# Varying a minibinder against an N-acetyltransferase domain-containing protein

The binder covers two helical stretches of its target, an N-acetyltransferase domain-containing protein, and parts of the loop between them. This surface mixes hydrophobic side chains with acidic and amide groups.

Target sequence: MIETKRLILRQWKESDFEPFIIMGLDQDVMQFFPNLLTPQESLNLIQKISSLIHEKSWGFWAVELKESHQFIGFIGLHSQPEQFDFSPCVEIGWRLAKEFWKQGYATEGAKAVLDYGFNILNLDKIVSFTATINTPSQAVMEKLGMQKFKNFEHPKVPLHHELRAHVLYEITNTYSSKS

Starting binder, 94 residues: SSSNVEGVDGREVHKGLKRKLSDAEVREYAEAMEEVLKLVKNPELKAKAEKIVEDFKNGKITLMQALVRNAILMELYGDVEALNAMERVILSVR

Here is the predicted structure of the unmutated complex.
């Protein structure tokens, strides 16, 4: 569990299912992914993420507002052992329901997650990547102090799809030895 | 006086899930969900799902709430056939 000024990042619970499924059916939330999620796909994703948090004590945490106790989405870390030419890596990611955008929640939560990754997990580097047309998420990456490293094509997005072009950002631990 | 809200944009996708339904549309979606419930064999699941459809028909919950809550129940009870049918209804909403 991670706590910030306004947020609790925690393990997933049953009350998160309905709002997360609604997020997966929301074209605005999902506009930078090739497809919406069916309810079954959303629930399967929750099961996978929840199991990883149970096993590792970290992952894509459910995000709850302290004031209202509302679930607003997820923010966290995910291990990427083999999928990309820059694997193995640990990525940081977030996805919030539309009504909670533009309030600094993604940046606030992600800053605490970076601190956790560097100081608790002792990671040397954390990456983030998104479609090149996803300028809102790139703006968050830049606010976190991440630097654009390269463009790449996401291997699971079809050829010629507008979302295939991706950008990779990275941030290194200020206390790590640079070789 | 006009409502000039920043959240109003030109994107049409998924406005159907949030829009107010006509009485005819309420009946049509209720019937679609009731057809899915014919697939449900577990009596506890069926009773819970029928209550959700009734709440929708009585205006106590929205179409999106009814569809999603029924899908969650079907997943929790392991009723894959009913879940797949409910998902087809969800994905057909305009």
């Amino acid at each position: 569990m991670i706590e910030t000024k306004r947020l609790i990042l925690r393990q997933w619970k049953e009350s998160d299912f309905e709002p997360f499924i609604i997020m997966g059916l929301d074209q605005d939330v999902m506009q930078f992914f090739p497809n919406l999620l069916t309810p079954q796909e959303s629930l399967n994703l929750i099961q996978k993420i929840s199991s990883l948090i149970h096993e590792k004590s970290w992952g894509f945490w459910a995000v709850e507002l302290k004031e209202s106790h509302q679930f607003i989405g997820f923010i966290g870390l995910h291990s990427q052992p083999e999928q990309f030419d820059f694997s193995p890596c640990v990525e940081i990611g977030w996805r919030l329901a539309k009504e909670f955008w533009k309030q600094g929640y993604a940046t606030e939560g992600a800053k605490a997650v970076l601190d956790y990754g560097f100081n608790i997990l002792n990671l040397d580097k954390i990456v983030s990547f998104t479609a090149t047309i996803n300028t809102p998420s790139q703006a968050v990456m830049e606010k976190l102090g991440m630097q654009k490293f390269k463009n790449f094509e996401h291997p699971k997005v079809p050829l010629h799809h507008e979302l295939r072009a991706h950008v990779l950002y990275e941030i290194t631990n200020t206390y790590s030895s640079k070789s | 006086s006009s409502s000039n809200v920043e959240g109003v944009d030109g994107r049409e996708v998924h406005k159907g899930l949030k829009r107010k339904l006509s009485d005819a549309e309420v009946r049509e979606y209720a019937e679609a969900m009731e057809e899915v419930l014919k697939l449900v064999k577990n009596p506890e699941l069926k009773a819970k799902a029928e209550k959700i459809v009734e709440d929708f028909k009585n205006g106590k919950i929205t179409l999106m709430q009814a569809l999603v809550r029924n899908a969650i129940l079907m997943e929790l009870y392991g009723d894959v056939e009913a879940l797949n049918a409910m998902e087809r209804v969800i994905l057909s909403v305009r």

Nothing here is measured; every structure and outcome is predicted. Each round makes substitutions in the binder and compares the result with the template, the best design so far.

## Round 1: E87->Y

Problem: Imagine the starting binder with only E87->Y changed. How does its affinity compare?

Solution: Predicted affinity is lower. In the template, E87 on helix 5 rests against target P39 and Q40 and hydrogen-bonds to the Q40 backbone. The variant cannot be placed reliably, so its contacts offer no explanation. The template stays.

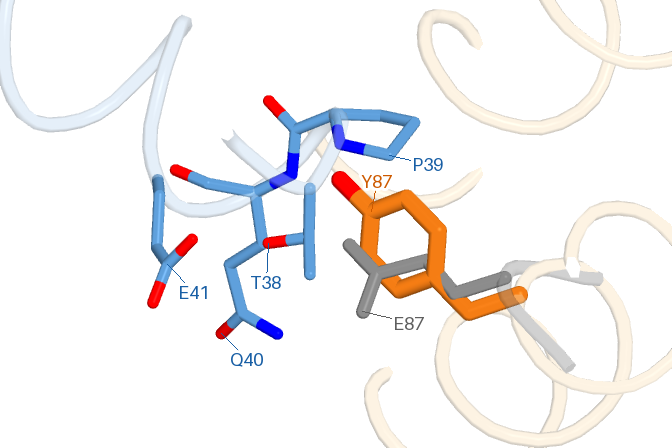
E87->Y overlaid on the earlier pose, with the old side chain gray, the new one orange and target T38, P39, Q40 and E41 blue. The close-ups each come from a single predicted structure, whose polar contacts are dashed; the text goes by what most predictions agree on, which may be fewer bonds.

## Round 2: V13->L

Problem: Would the V13->L variant bind better or worse?

Solution: Neither; it is predicted to bind about equally well. V13 on helix 1 makes no lasting target contact, and the longer leucine only grazes target Q27 and L36, probably burying too little surface to matter. V13 stays.

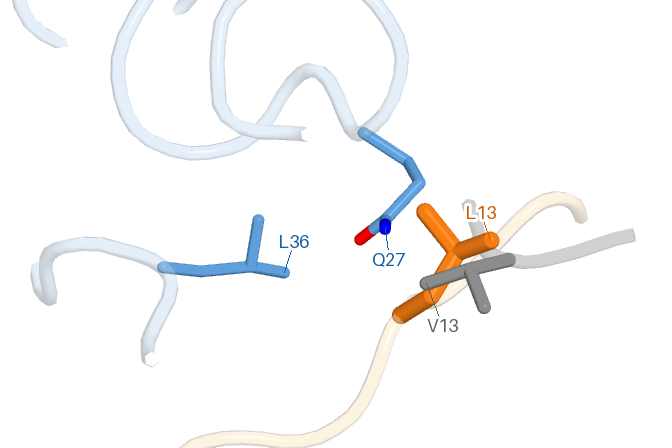
V13->L near target Q27 and L36, with the old binder overlaid on the new pose.

## Round 3: V13->D and R69->H

Problem: Would V13->D with R69->H tighten or loosen the grip?

Solution: The predicted grip is much looser. R69 on helix 4 lies against target E18 and forms a salt bridge, which a shorter, mostly neutral histidine would struggle to replace. However, the variant has no reliable pose, and the aspartate may also contribute. Neither is kept.

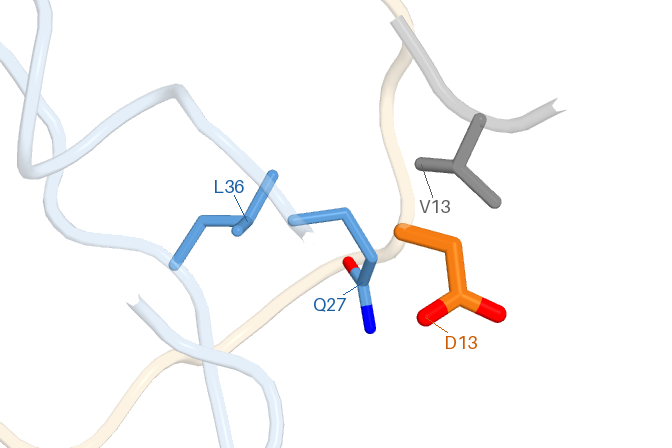
V13->D near target Q27 and L36, with the variant overlaid on the earlier pose.

## Round 4: E75->Y

Problem: How does E75->Y affect the thermodynamic favorability of binding?

Solution: It is predicted to rise greatly. E75 on helix 4 contacts only target L43. Tyrosine lies against target Q40, L43 and Q47 and hydrogen-bonds to N44. The ring probably suits the leucine better than a charge does, while the hydroxyl suits the surrounding amides. This variant becomes the template.

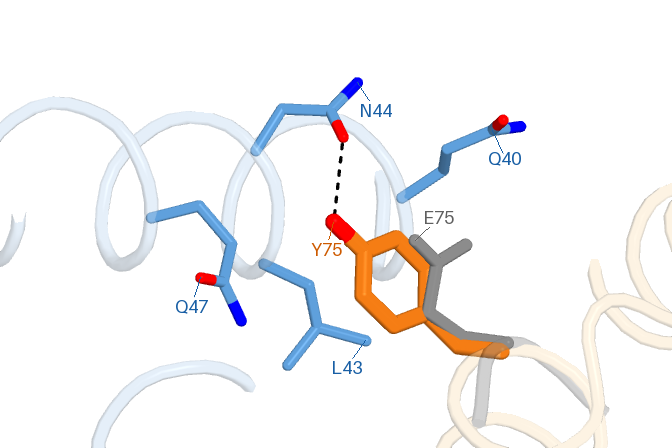
E75->Y with target Q40, L43, N44 and Q47.

## Round 5: E87->K

Problem: Does the design bind better with E87->K?

Solution: No, predicted binding is worse. Lysine touches target T38 in place of P39 and Q40, and the binder shifts. Hydrogen bonds to target Q40 from binder positions 84 and 87 both disappear. Losing the fit against P39 and Q40 is a plausible cause. E87 stays.

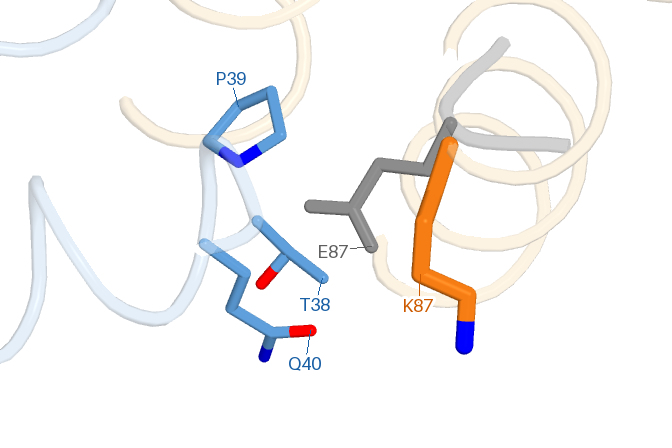
E87->K with target T38, P39 and Q40.

## Round 6: L76->R

Problem: Picture the template with only L76->R changed. How does its affinity compare?

Solution: Predicted affinity is comparable. On helix 4, leucine's packing against target E14 becomes a salt bridge. Binder S2 and V5 gain contacts with target E91 and L37, but target Q40 loses its hydrogen bond with binder N84 and its packing with binder E87. These changes may cancel. L76 stays.

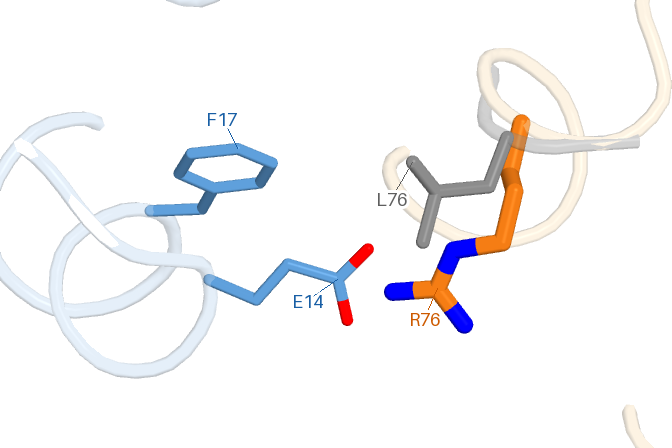
L76->R with target E14 and F17.

## Round 7: Q65->P and V68->L

Problem: Would a variant with Q65->P and V68->L bind better or worse?

Solution: Neither, by prediction. On helix 4, position 65 only brushes target E18 either way, while L68 adds target I22 to valine's contacts with E18 and I21. The binder shifts, and its M64 loses target I22 while its Y75 and E87 lose packing against target Q40. Contact seems merely redistributed, and the template stays.

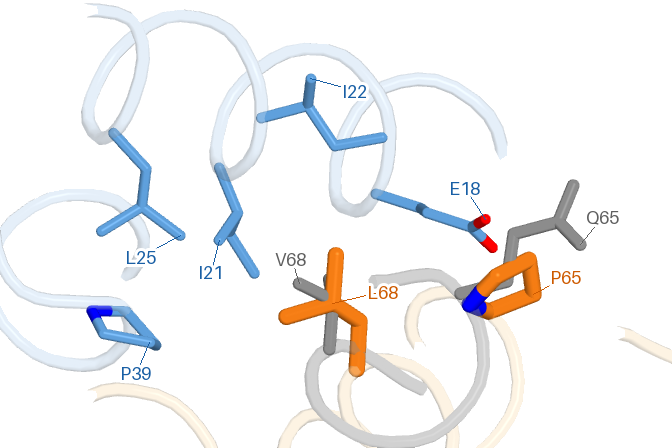
V68->L and Q65->P with target E18, I21, I22, L25 and P39.

## Round 8: N4->L and E87->M

Problem: Would N4->L with E87->M tighten or loosen the grip?

Solution: They are predicted to loosen it greatly. The binder moves, and its loop position 4 grazes target R95 instead of E41. M87 covers target T38, P39 and Q40, but binder positions 84 and 87 lose their hydrogen bonds to Q40. The two substitutions' effects cannot be separated, and both are dropped.

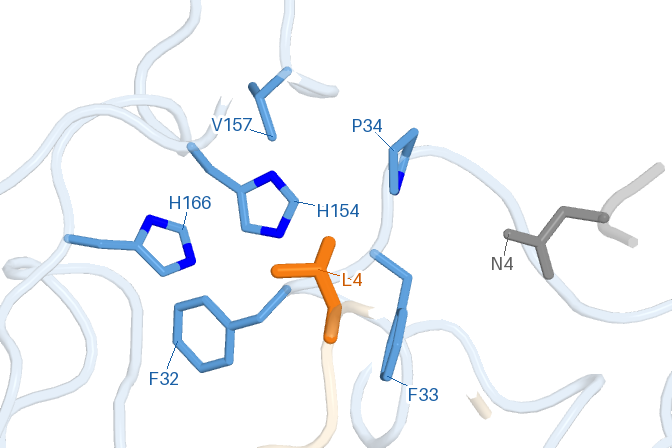
N4->L near target F32, F33, P34, H154, V157 and H166, with the old binder overlaid on the new pose.

## Round 9: G10->L and I90->F

Problem: How do G10->L and I90->F affect the favorability of binding?

Solution: Computed favorability goes up. G10 on helix 1 hardly reaches target L36, whereas leucine lies along L36, L37 and T38. F90 on helix 5 meets target L25 and P39, as isoleucine does. As the binder resettles, its Y75 and L76 reach target F17, though Y75 gives up target Q40 and N44. Extra hydrophobic burial probably helps, but neither substitution can be credited alone. Both enter the template.

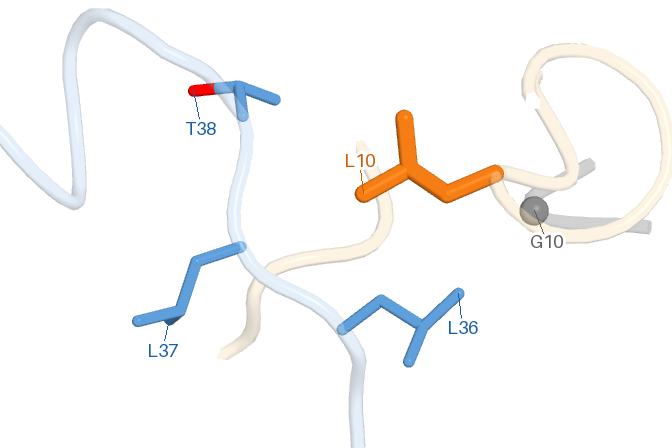
G10->L with target L36, L37 and T38, with the old binder overlaid on the new pose.

## Round 10: L76->Q

Problem: Does the design bind better with L76->Q?

Solution: No, predicted binding is about the same. Glutamine keeps leucine's contacts with target E14 and F17 and adds a hydrogen bond to E14. That bond may only repay the cost of taking polar groups out of water. L76 stays.

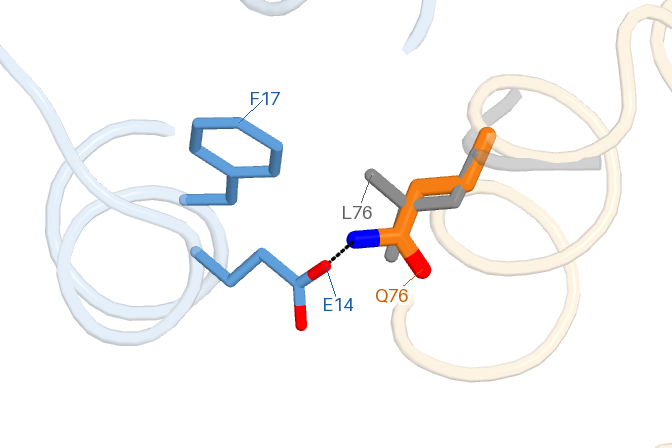
L76->Q with target E14 and F17.

## Round 11: R69->Q and Y75->I

Problem: Imagine the template with R69->Q and Y75->I. How does its affinity compare?

Solution: Predicted affinity is far lower. Neutral Q69 loses the salt bridge to target E18 and scarcely touches it. I75 keeps target L43 and Q47 but lacks tyrosine's contact with F17. The missing charge, the missing ring or both could be responsible. The template stays.

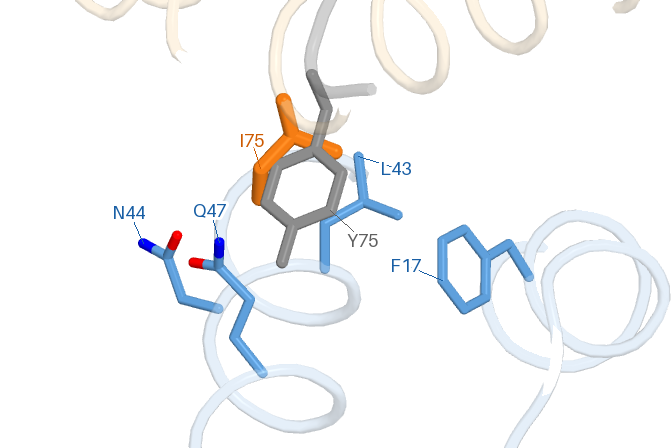
Y75->I with target F17, L43, N44 and Q47.

## Round 12: I72->F and E87->S

Problem: Would a variant with I72->F and E87->S bind better or worse?

Solution: Far worse, by prediction. I72 on helix 4 nestles among target F17, E18 and I21; phenylalanine meets E14 and F17 instead, perhaps because it is too bulky for that spot. The template's E87 now packs against and hydrogen-bonds to target T38 and Q40, while the short serine only skims Q40. Either loss could matter, and neither substitution is kept.

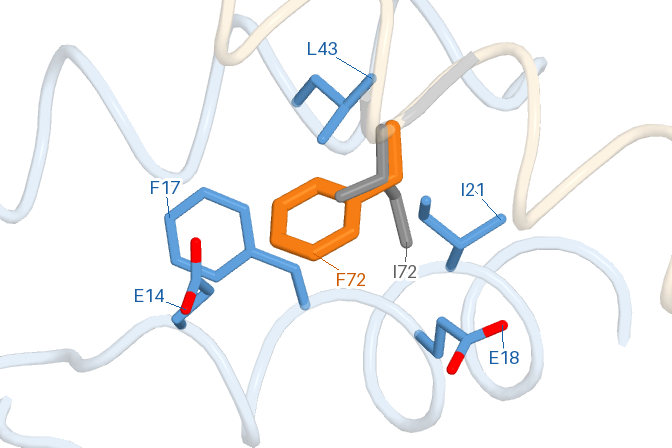
I72->F with target E14, F17, E18, I21 and L43.

## Round 13: E87->L

Problem: Would E87->L tighten or loosen the grip?

Solution: Likely neither; the modelled grip is similar. Leucine sits against target P39 and Q40, although binder positions 84 and 87 lose their hydrogen bonds. Binder Y75 trades packing against target F17 and Q47 for hydrogen bonds to N44 and the L43 backbone, which may compensate. Glutamate therefore appears replaceable in this template, but with no gain, E87 stays.

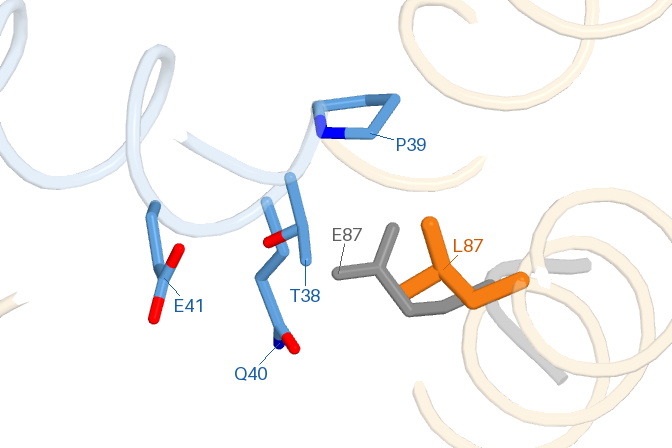
E87->L with target T38, P39, Q40 and E41.

## Round 14: N4->H

Problem: How does N4->H affect the favorability of binding?

Solution: It is predicted to be essentially unaffected. Binder N4 hydrogen-bonds to target N35, which histidine only brushes, suggesting that this loop contact is worth little. N4 stays.

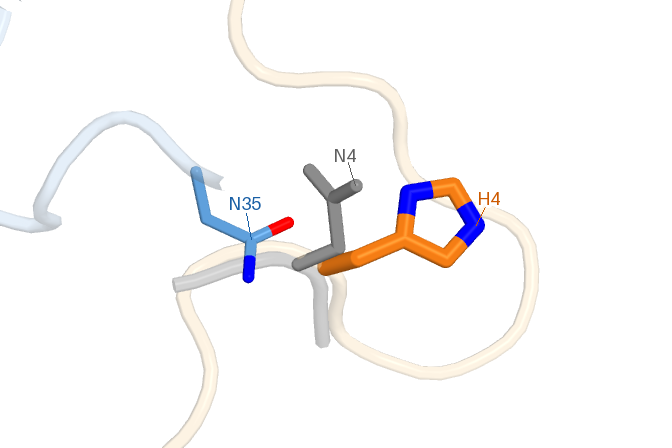
N4->H with target N35.

## Round 15: N4->Q

Problem: Does the design bind better with N4->Q?

Solution: No, expected binding is about the same. Glutamine carries the same amide one carbon farther out, yet loses the bond to target N35 and finds no stable partner. That bond again seems dispensable. The template stays.

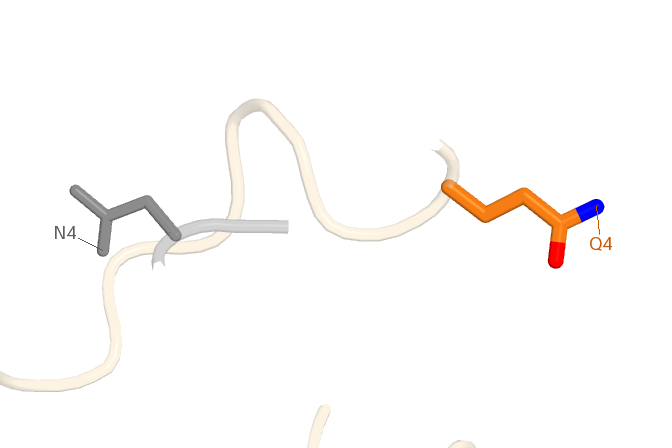
N4->Q with the old binder overlaid on the new pose and no target residue near enough to draw.

## Round 16: R11->L and E87->P

Problem: Picture the template with R11->L and E87->P. How does its affinity compare?

Solution: Predicted affinity is far lower. Position 11 on helix 1 touches target Q27 either way. P87 has no lasting target contact, and binder Y75 and L76 both lose target F17. Proline lacks a backbone NH and may distort helix 5, though R11->L could share the blame. Both are dropped.

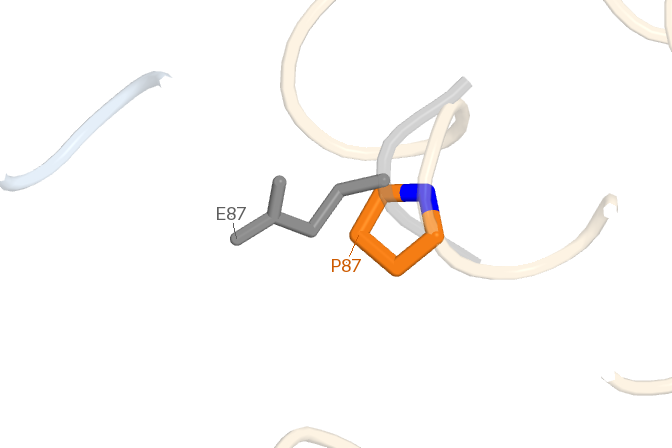
E87->P with the old binder overlaid on the new pose and no target residue near enough to draw.

## What this target wants

The best design is the round 9 variant, carrying G10->L, E75->Y and I90->F. It is predicted to bind far better than the start, with a confidently modelled interface.

Final sequence: SSSNVEGVDLREVHKGLKRKLSDAEVREYAEAMEEVLKLVKNPELKAKAEKIVEDFKNGKITLMQALVRNAILMYLYGDVEALNAMERVFLSVR

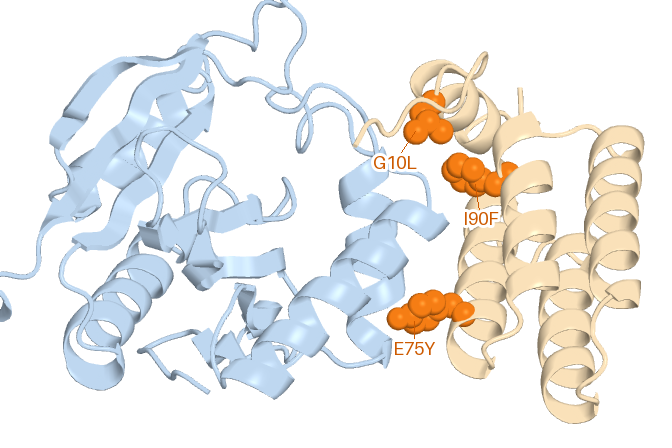
The whole final complex, with the target pale blue, the binder pale orange and side chains that differ from the start as orange spheres.

The predictions favor hydrophobic packing from binder helix 4, with V68 and I72 against target I21, and R69 offering a positive charge to target E18. The clearest preference is tyrosine over glutamate at binder position 75, beside target F17, L43 and Q47. Binder L10 and F90 are favored as a pair, the leucine along target L36 to T38 and the ring against target L25 and P39.

At binder position 87, the predictions favor a side chain that fits against target Q40: glutamate with hydrogen bonds, or leucine through packing. They disfavor tyrosine and lysine there. Methionine, serine and proline at 87 also warrant caution, as do removing R69, enlarging I72 and replacing Y75 with isoleucine, although each is seen only in a pair. Little is expected from extra polar bonds at binder position 76 or from glancing contacts at positions 4 and 13.